The target is the 2-isopropylmalate synthase LeuA allosteric (dimerisation) domain-containing protein from Gemmatimonadota.

Target sequence: MNTSWQDTLARERIRLVEAQLAHGADTRAQAEIALEWKAVEYRGKAAAVGHGAVDLRVCAEATLDALHRLLGARLSFRLVGVKAVRAFDDLVAIVALSVLDPETGGQRRLVGTAPTDDGSLPHGVARAVLNATNRVLGNFLATGE

Starting minibinder sequence: DDEDFDFDFEDEEEFRQFVESLAEIFLEYAKKDSEKRAKSIAEILREFAKKFPNNYSIFLDILKELIEYVEDNGYPSFAKEFLEELYEYVKENQ

This is the structural model for those sequences.
Amino acid sequence: MNTSWQDTLARERIRLVEAQLAHGADTRAQAEIALEWKAVEYRGKAAAVGHGAVDLRVCAEATLDALHRLLGARLSFRLVGVKAVRAFDDLVAIVALSVLDPETGGQRRLVGTAPTDDGSLPHGVARAVLNATNRVLGNFLATGE
Amino acid sequence: DDEDFDFDFEDEEEFRQFVESLAEIFLEYAKKDSEKRAKSIAEILREFAKKFPNNYSIFLDILKELIEYVEDNGYPSFAKEFLEELYEYVKENQ
């Protein structure tokens, strides 16, 4: 069994355009994520009260919100968990998702990771979500169905 | 604790996805000649190999393919070195 790293690295992907996380009074975390596919932009938002781990979840949820606007009813993802670990002077986001296959009704777990690149937490989390979903999106995006 | 999530990497498919995803980051850092960041990814992979020893055969398979890829695609020499060290660690501890 051979994983083609050339094919994996060359796969066409949804582009992360913008990722923002802000805090208001009373520790309310708010994230907004913008994705682009075929020159169309999809925006997603999420908010929750809290800090620390809540920041990670809010960023992941905002990314899923944008993805669901892009995908409509074709796929539905659910956030299982998100974590950040240190890699020298960078943080790496790790995301676990579940996806419900609408044709079989079955559930599948997905794992993705991404660096934050200069400490942008929302960017790293969004990229990790996209990385996890890429495992199932390539066929759907390529076929257009 | 700021981030406690229970994630079961004992499922072979989830473990495979995790290793493959970190391998993509390793390749990204190595392509940019970011040796210390690439080394840190290899160290993260080593720590997870220790934590989930029941999946070592999948890990070795992925590492073997990754080593071949970096050899064939002009990556800096540290990339192969780090991956071979990780491969030998996992092989010795299976």

All structures and effects on binding described here are computed predictions, not laboratory measurements.

## Mutant 1

The changes are F7L, in the binder's N-terminal loop, and F18I, E24D and L27E, in helix 1. F7 touches target A96, F18 target I94, V111 and T113, and L27 target W5. E24 lies against target T8, forms a salt bridge with target R13 and hydrogen-bonds to target N131.

If the binder takes on these changes, its engagement with the target will likely be severely impaired. The pose shifts: L7 moves to target G81, K83 and I94, I18 loses target T113, and D24 and E27 make no lasting contact. Aspartate may be too short to reach its partners, and glutamate is a poor substitute for leucine against tryptophan, but the effects cannot be separated. The starting design remains the parent.

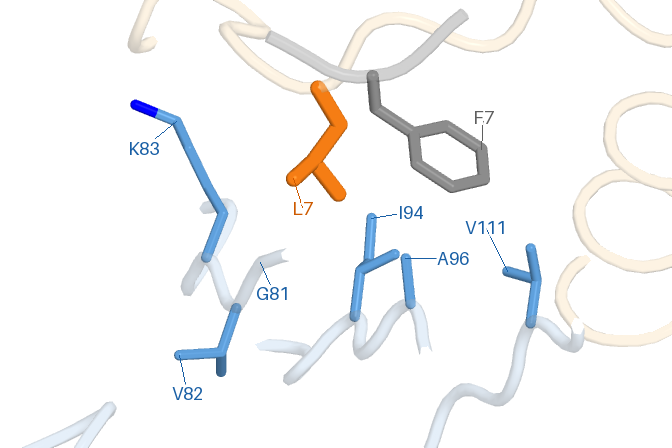
F7L near target K83, I94 and A96, with the old side chain gray, the new one orange and target residues blue. The close-ups each come from a single predicted structure, whose polar contacts are dashed; some don't hold up in repeat predictions, and the text doesn't count them.

## Mutant 2

S34N alters a binder loop residue that has no steady contact with the target.

Relative to the parent, it is likely neutral for binding. N34 also stays clear, and new salt bridges from binder K36 and R37 to target D89 and D117, respectively, bring no evident benefit. The change is not kept.

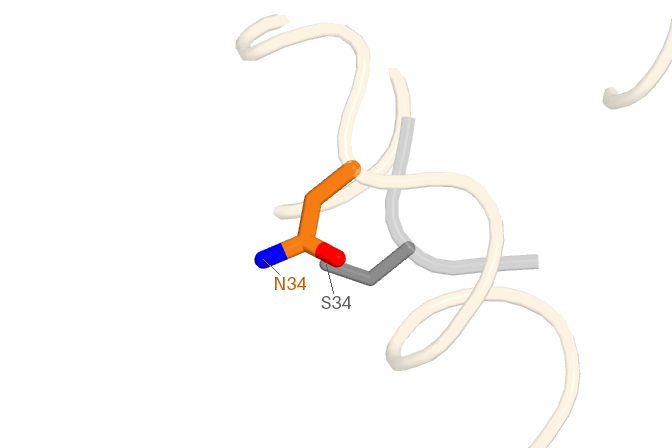
S34N, with no target residue close enough to draw.

## Mutant 3

This mutant combines E20M, E28Q and Y29F in helix 1 with E65M in helix 3. E20 touches target W5 and pairs with target R135, while Y29 rests on target P115 and hydrogen-bonds to target D90. E28 only grazes target P115, and E65 target N2 and W5.

With these changes, the binder's predicted hold loosens. M20 and M65 are out of contact, Q28 is still peripheral, and F29 keeps target P115 but has no hydroxyl to bond with. Binder E14 also loses its salt bridge to target R109. The combined loss of polar contacts is a plausible cause, and the parent stands.

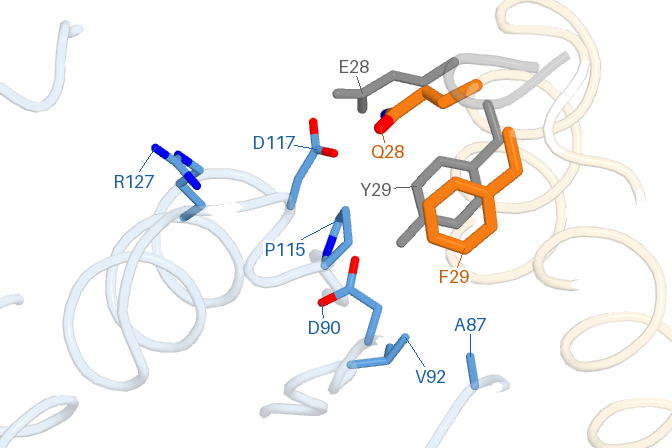
Y29F and E28Q near target D90, P115 and D117.

## Mutant 4

E14Q, R16L, L27M and Y29H all lie in helix 1. E14 touches target R109 and V111, forming a salt bridge with the arginine, while R16 has no partner. L27 meets target W5, and Y29 target D90 and P115.

The set is likely highly detrimental to binding and is discarded. Q14 keeps its neighbors without the salt bridge, M27 moves to target L9, and neither L16 nor H29 engages. Lost contacts at positions 27 and 29 may contribute, though no change can be singled out.

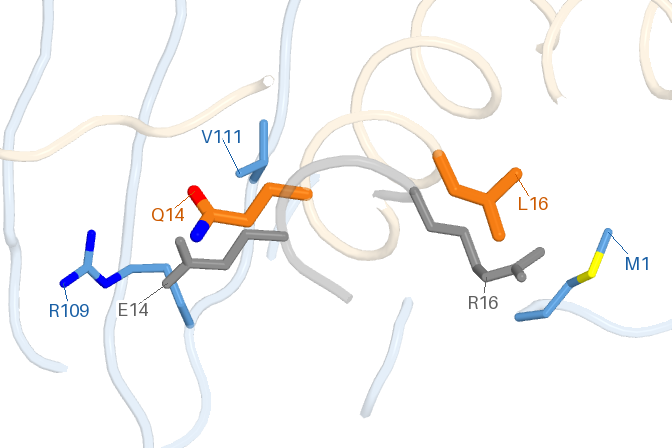
E14Q and R16L, shown with target M1, R109 and V111.

## Mutant 5

E3R reverses a charge in the N-terminal loop, where E3 has no regular target partner.

With E3R, the predicted hold is essentially unchanged, and the parent stays. R3 finds no partner either. Binder F9 loses touch with target V111, suggesting that this contact is dispensable.

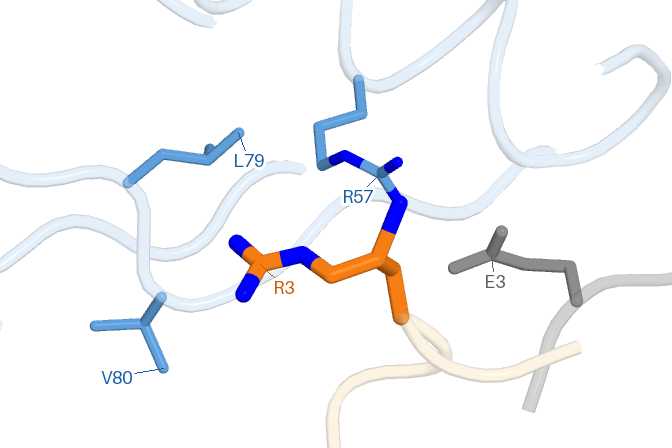
E3R with target R57, L79 and V80, the old binder laid onto the new pose.

## Mutant 6

Helix 1 receives E13R, Q17Y and F18K, and helix 2 receives R37M. E13 is free of the target. Q17 touches target L110 and R135 and hydrogen-bonds to the backbone of target V111. F18 covers target I94, V111 and T113, and R37 meets target F88 and D89.

If the binder takes on these changes, its engagement will likely be greatly impaired. No reliable complex is predicted, so new contacts cannot be assigned. A lysine on a largely hydrophobic patch and a bulky ring in place of a hydrogen-bonding amide are both plausible liabilities. None of the changes is kept.

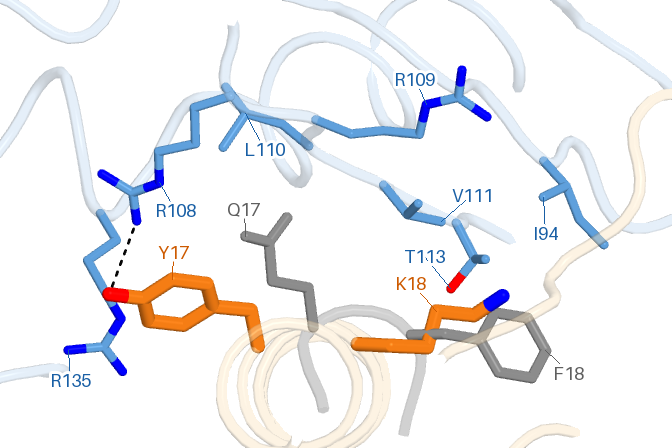
Q17Y and F18K near target I94, V111, T113 and R135.

## Mutant 7

D2S and F5G in the N-terminal loop accompany L22Y and E28D in helix 1. F5 lies against target K83, and L22 against target T113. D2 and E28 just brush target A53 and P115, respectively.

Relative to the parent, the combination is likely very detrimental to binding and is dropped. S2 is unengaged, G5 scarcely reaches target K83, and D28 remains marginal. Y22 meets target I94 instead of T113, which binder F18 also loses. The larger tyrosine may disturb how helix 1 sits, while glycine removes a ring and makes the loop more flexible.

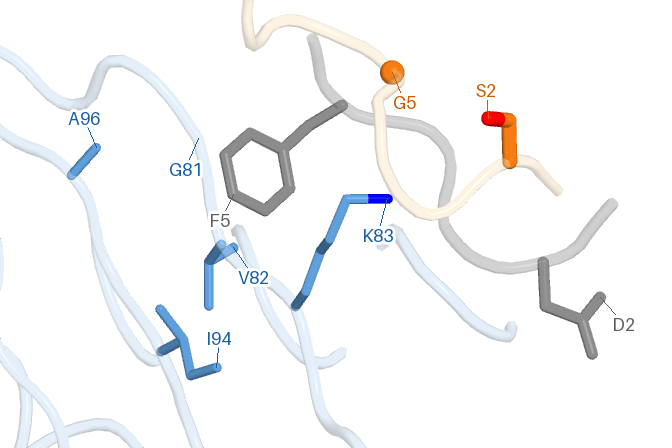
F5G and D2S, shown with target G81, V82, K83, I94 and A96.

## Mutant 8

F9W enlarges an aromatic residue of the N-terminal loop that rests on target V111.

With F9W, the predicted hold loosens, so the parent is retained. W9 makes no lasting target contact. Mutant 5 loses the same contact at no clear cost, so that loss is an incomplete explanation. The larger indole may simply fit this position poorly.

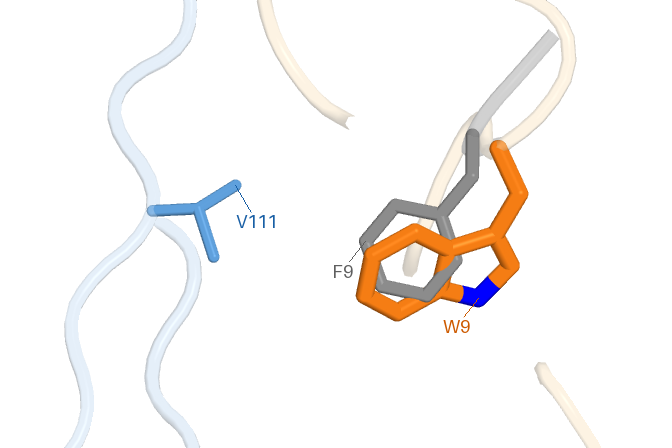
F9W beside target V111.

## Mutant 9

The changes are A23G and I25H in helix 1, and Y69F and D72E in helix 3. A23 touches target W5, I25 target T113, A114 and P115, and Y69 target W5, Q6 and L9. D72 has no partner.

If the binder takes on these changes, its engagement will likely be enhanced. H25 preserves the isoleucine's contacts and adds hydrogen bonds to the backbone and side chain of target T113. F69 keeps its neighbors and adds target N2, which E72 also brushes, while G23 largely withdraws from target W5. Histidine's ability to both pack and hydrogen-bond is an attractive explanation, although it is not tested alone. All four changes carry forward into the new parent.

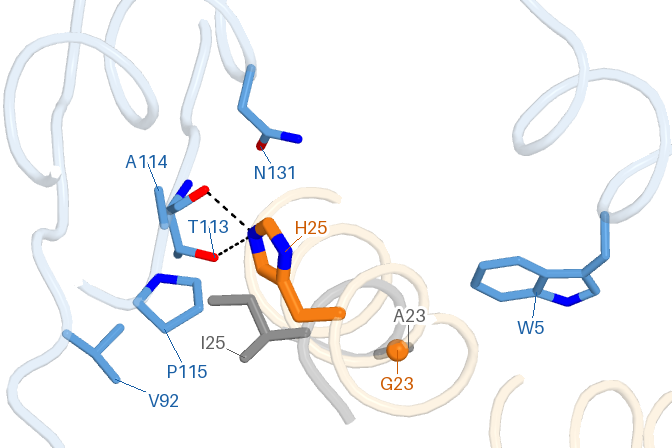
I25H and A23G near target W5, T113, A114 and P115.

## Mutant 10

L22Y is now made alone, replacing the helix 1 leucine that contacts target T113.

It is likely strongly detrimental to binding and is not kept. Y22 touches target V92 and T113, but binder H25 no longer lies snugly against target T113 and A114, and binder Y29 leaves target P115. As in mutant 7, tyrosine appears too bulky here, gaining a contact at its neighbors' expense.

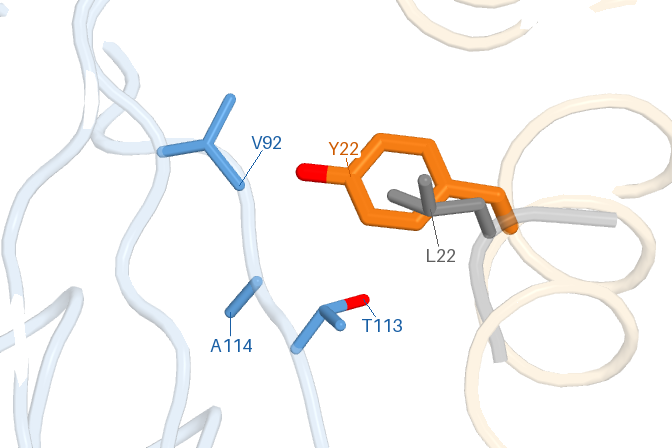
L22Y beside target V92, T113 and A114.

## Mutant 11

This mutant carries F5E in the N-terminal loop, H25G and L27W in helix 1, and E65M in helix 3. H25 bonds to target T113 and touches target A114 and P115, while L27 meets target W5 and L9. F5 lightly contacts target K83, and E65 target N2 and W5.

With these changes, the predicted hold loosens sharply, and the model cannot place the binder with confidence. Glycine removes the histidine side chain and tends to destabilize helices, while tryptophan may crowd position 27. Either could contribute, and the parent stands.

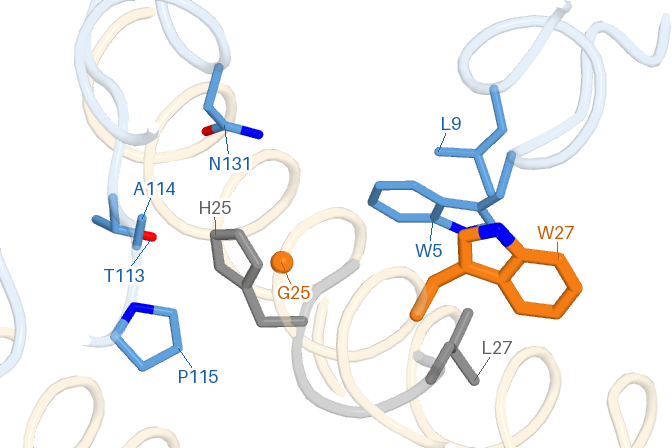
H25G and L27W near target W5, L9, T113 and P115.

## Mutant 12

E43Q removes a charge from helix 2, where E43 lies against target F88.

If the binder takes on E43Q, its engagement will likely be preserved. Q43 keeps the contact, which probably depends on the side chain's shape more than its charge. The change is not adopted.

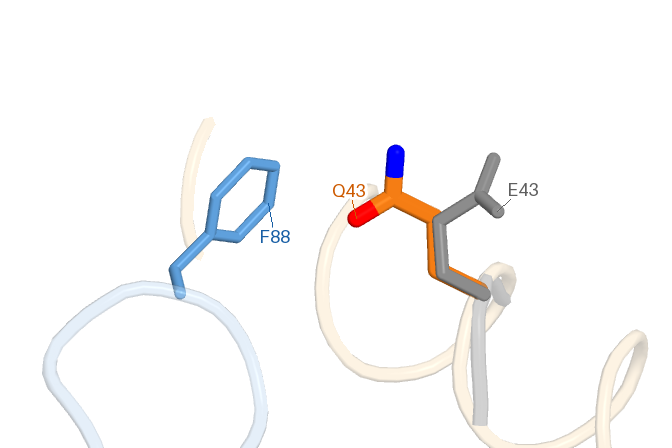
E43Q beside target F88.

## Mutant 13

E24L in helix 1 joins R37G, S40G and E43R in helix 2. E24 contacts target T8, R13 and N131, and R37 now forms salt bridges with target D117 and D118. S40 skims target A87, F88 and D90, and E43 touches target F88.

Relative to the parent, the set is likely detrimental to binding and is discarded. L24 touches target T8 and L9 but cannot reproduce glutamate's polar bonds. Neither glycine engages, whereas R43 keeps target F88. Binder H25 also loses its bond to the side chain of target T113. Lost polar contacts and a less stable helix 2 could both be responsible.

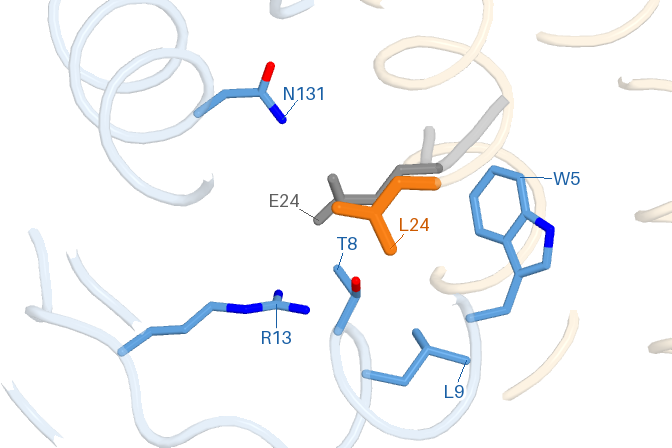
E24L near target T8, L9, R13 and N131.

## Mutant 14

E14Q is made alone, at the helix 1 glutamate that touches target V111 and pairs with target R109.

With E14Q, the predicted hold is about the same, and the parent stays. Q14 touches both residues without the salt bridge. That bridge therefore seems dispensable, and the decline in mutant 4 probably involves its other changes.

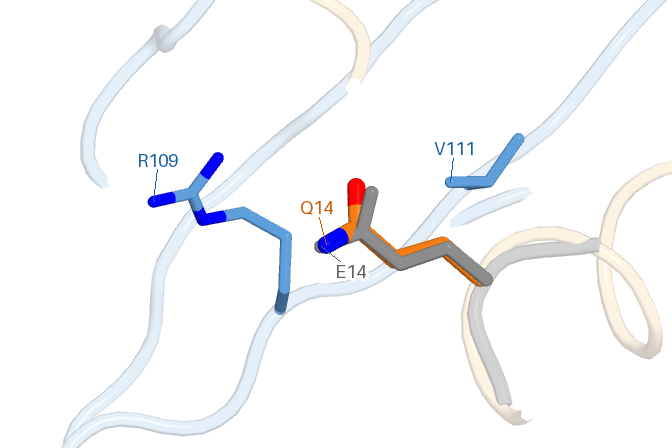
E14Q beside target R109 and V111.

## Mutant 15

F52Q replaces an aromatic residue with a polar one in a binder loop that has no steady target contact at this position.

If the binder takes on F52Q, its engagement will likely be enhanced. Q52 also stays off the target, but binder F5 gains target V85 and R86, and the backbone of binder D6 hydrogen-bonds to target K83. The effect appears indirect, perhaps through repositioning of the N-terminal loop, though the contacts do not show how. This mutant becomes the parent.

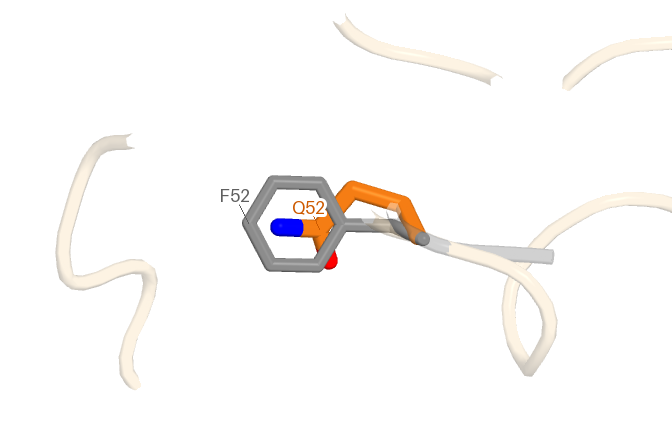
F52Q, with no target residue near enough to draw.

## Mutant 16

E3Q and F9W in the N-terminal loop are combined with L27F in helix 1 and L66E in helix 3. E3 grazes target K83, and F9 touches target V111. L27 and L66 both meet target W5, with L27 also reaching target L9.

The combination is likely detrimental to binding and is not kept. None of the new residues holds a contact, and the recent gains at binder F5 and D6 disappear. F9W is already predicted to be unfavorable alone, and removing the leucines around target W5 may add to the cost.

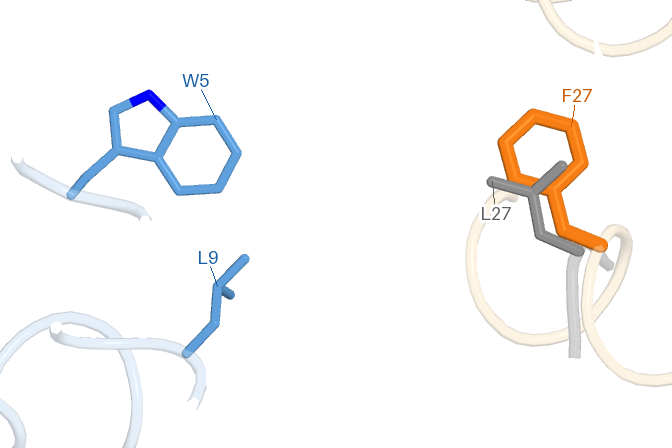
L27F near target W5 and L9.

## The final design

The best design is mutant 15, which carries A23G, I25H, F52Q, Y69F and D72E. It is predicted to bind far better than the starting design, with a confidently modelled interface.

Final sequence: DDEDFDFDFEDEEEFRQFVESLGEHFLEYAKKDSEKRAKSIAEILREFAKKQPNNYSIFLDILKELIEFVEENGYPSFAKEFLEELYEYVKENQ

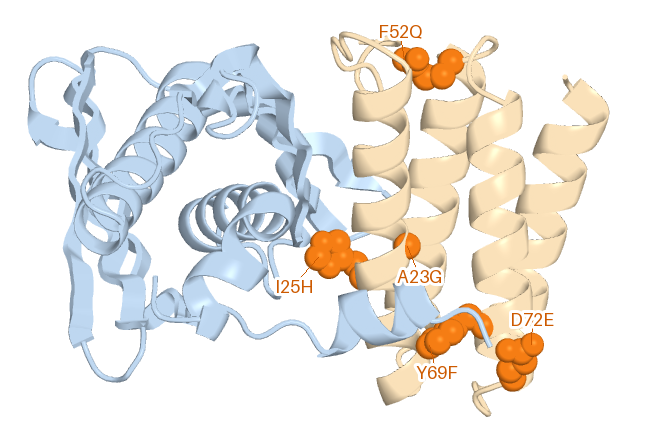
The final complex, with the target pale blue, the binder pale orange and side chains that differ from the start as orange spheres.

## What the target wants

The predictions favor a binder whose helix 1 combines packing and hydrogen bonding along the target strand from R109 to P115. Binder Q17 bonds to that strand's backbone, S21 and H25 bond to target T113, F18 covers target I94 and T113, and Y29 rests on target P115. Leucine is preferred to tyrosine at binder position 22.

The target's W5 and L9 appear to suit the hydrophobic group of binder L27, L66 and F69. Binder E20 and E24 complement target R135 and R13, and binder R37 complements target D90, D117 and D118. Binder F5 and F7 cover the target strand around K83. Support for most of these preferences comes from modelled contacts and grouped changes, so individual contributions remain uncertain.

Charge seems optional at binder positions 14 and 43, and glutamine is favored over phenylalanine at position 52, away from the interface. The predictions argue most directly against tyrosine at binder position 22 and tryptophan at position 9. More tentatively, they discourage placing charges on hydrophobic patches or stripping away the polar groups that anchor helix 1.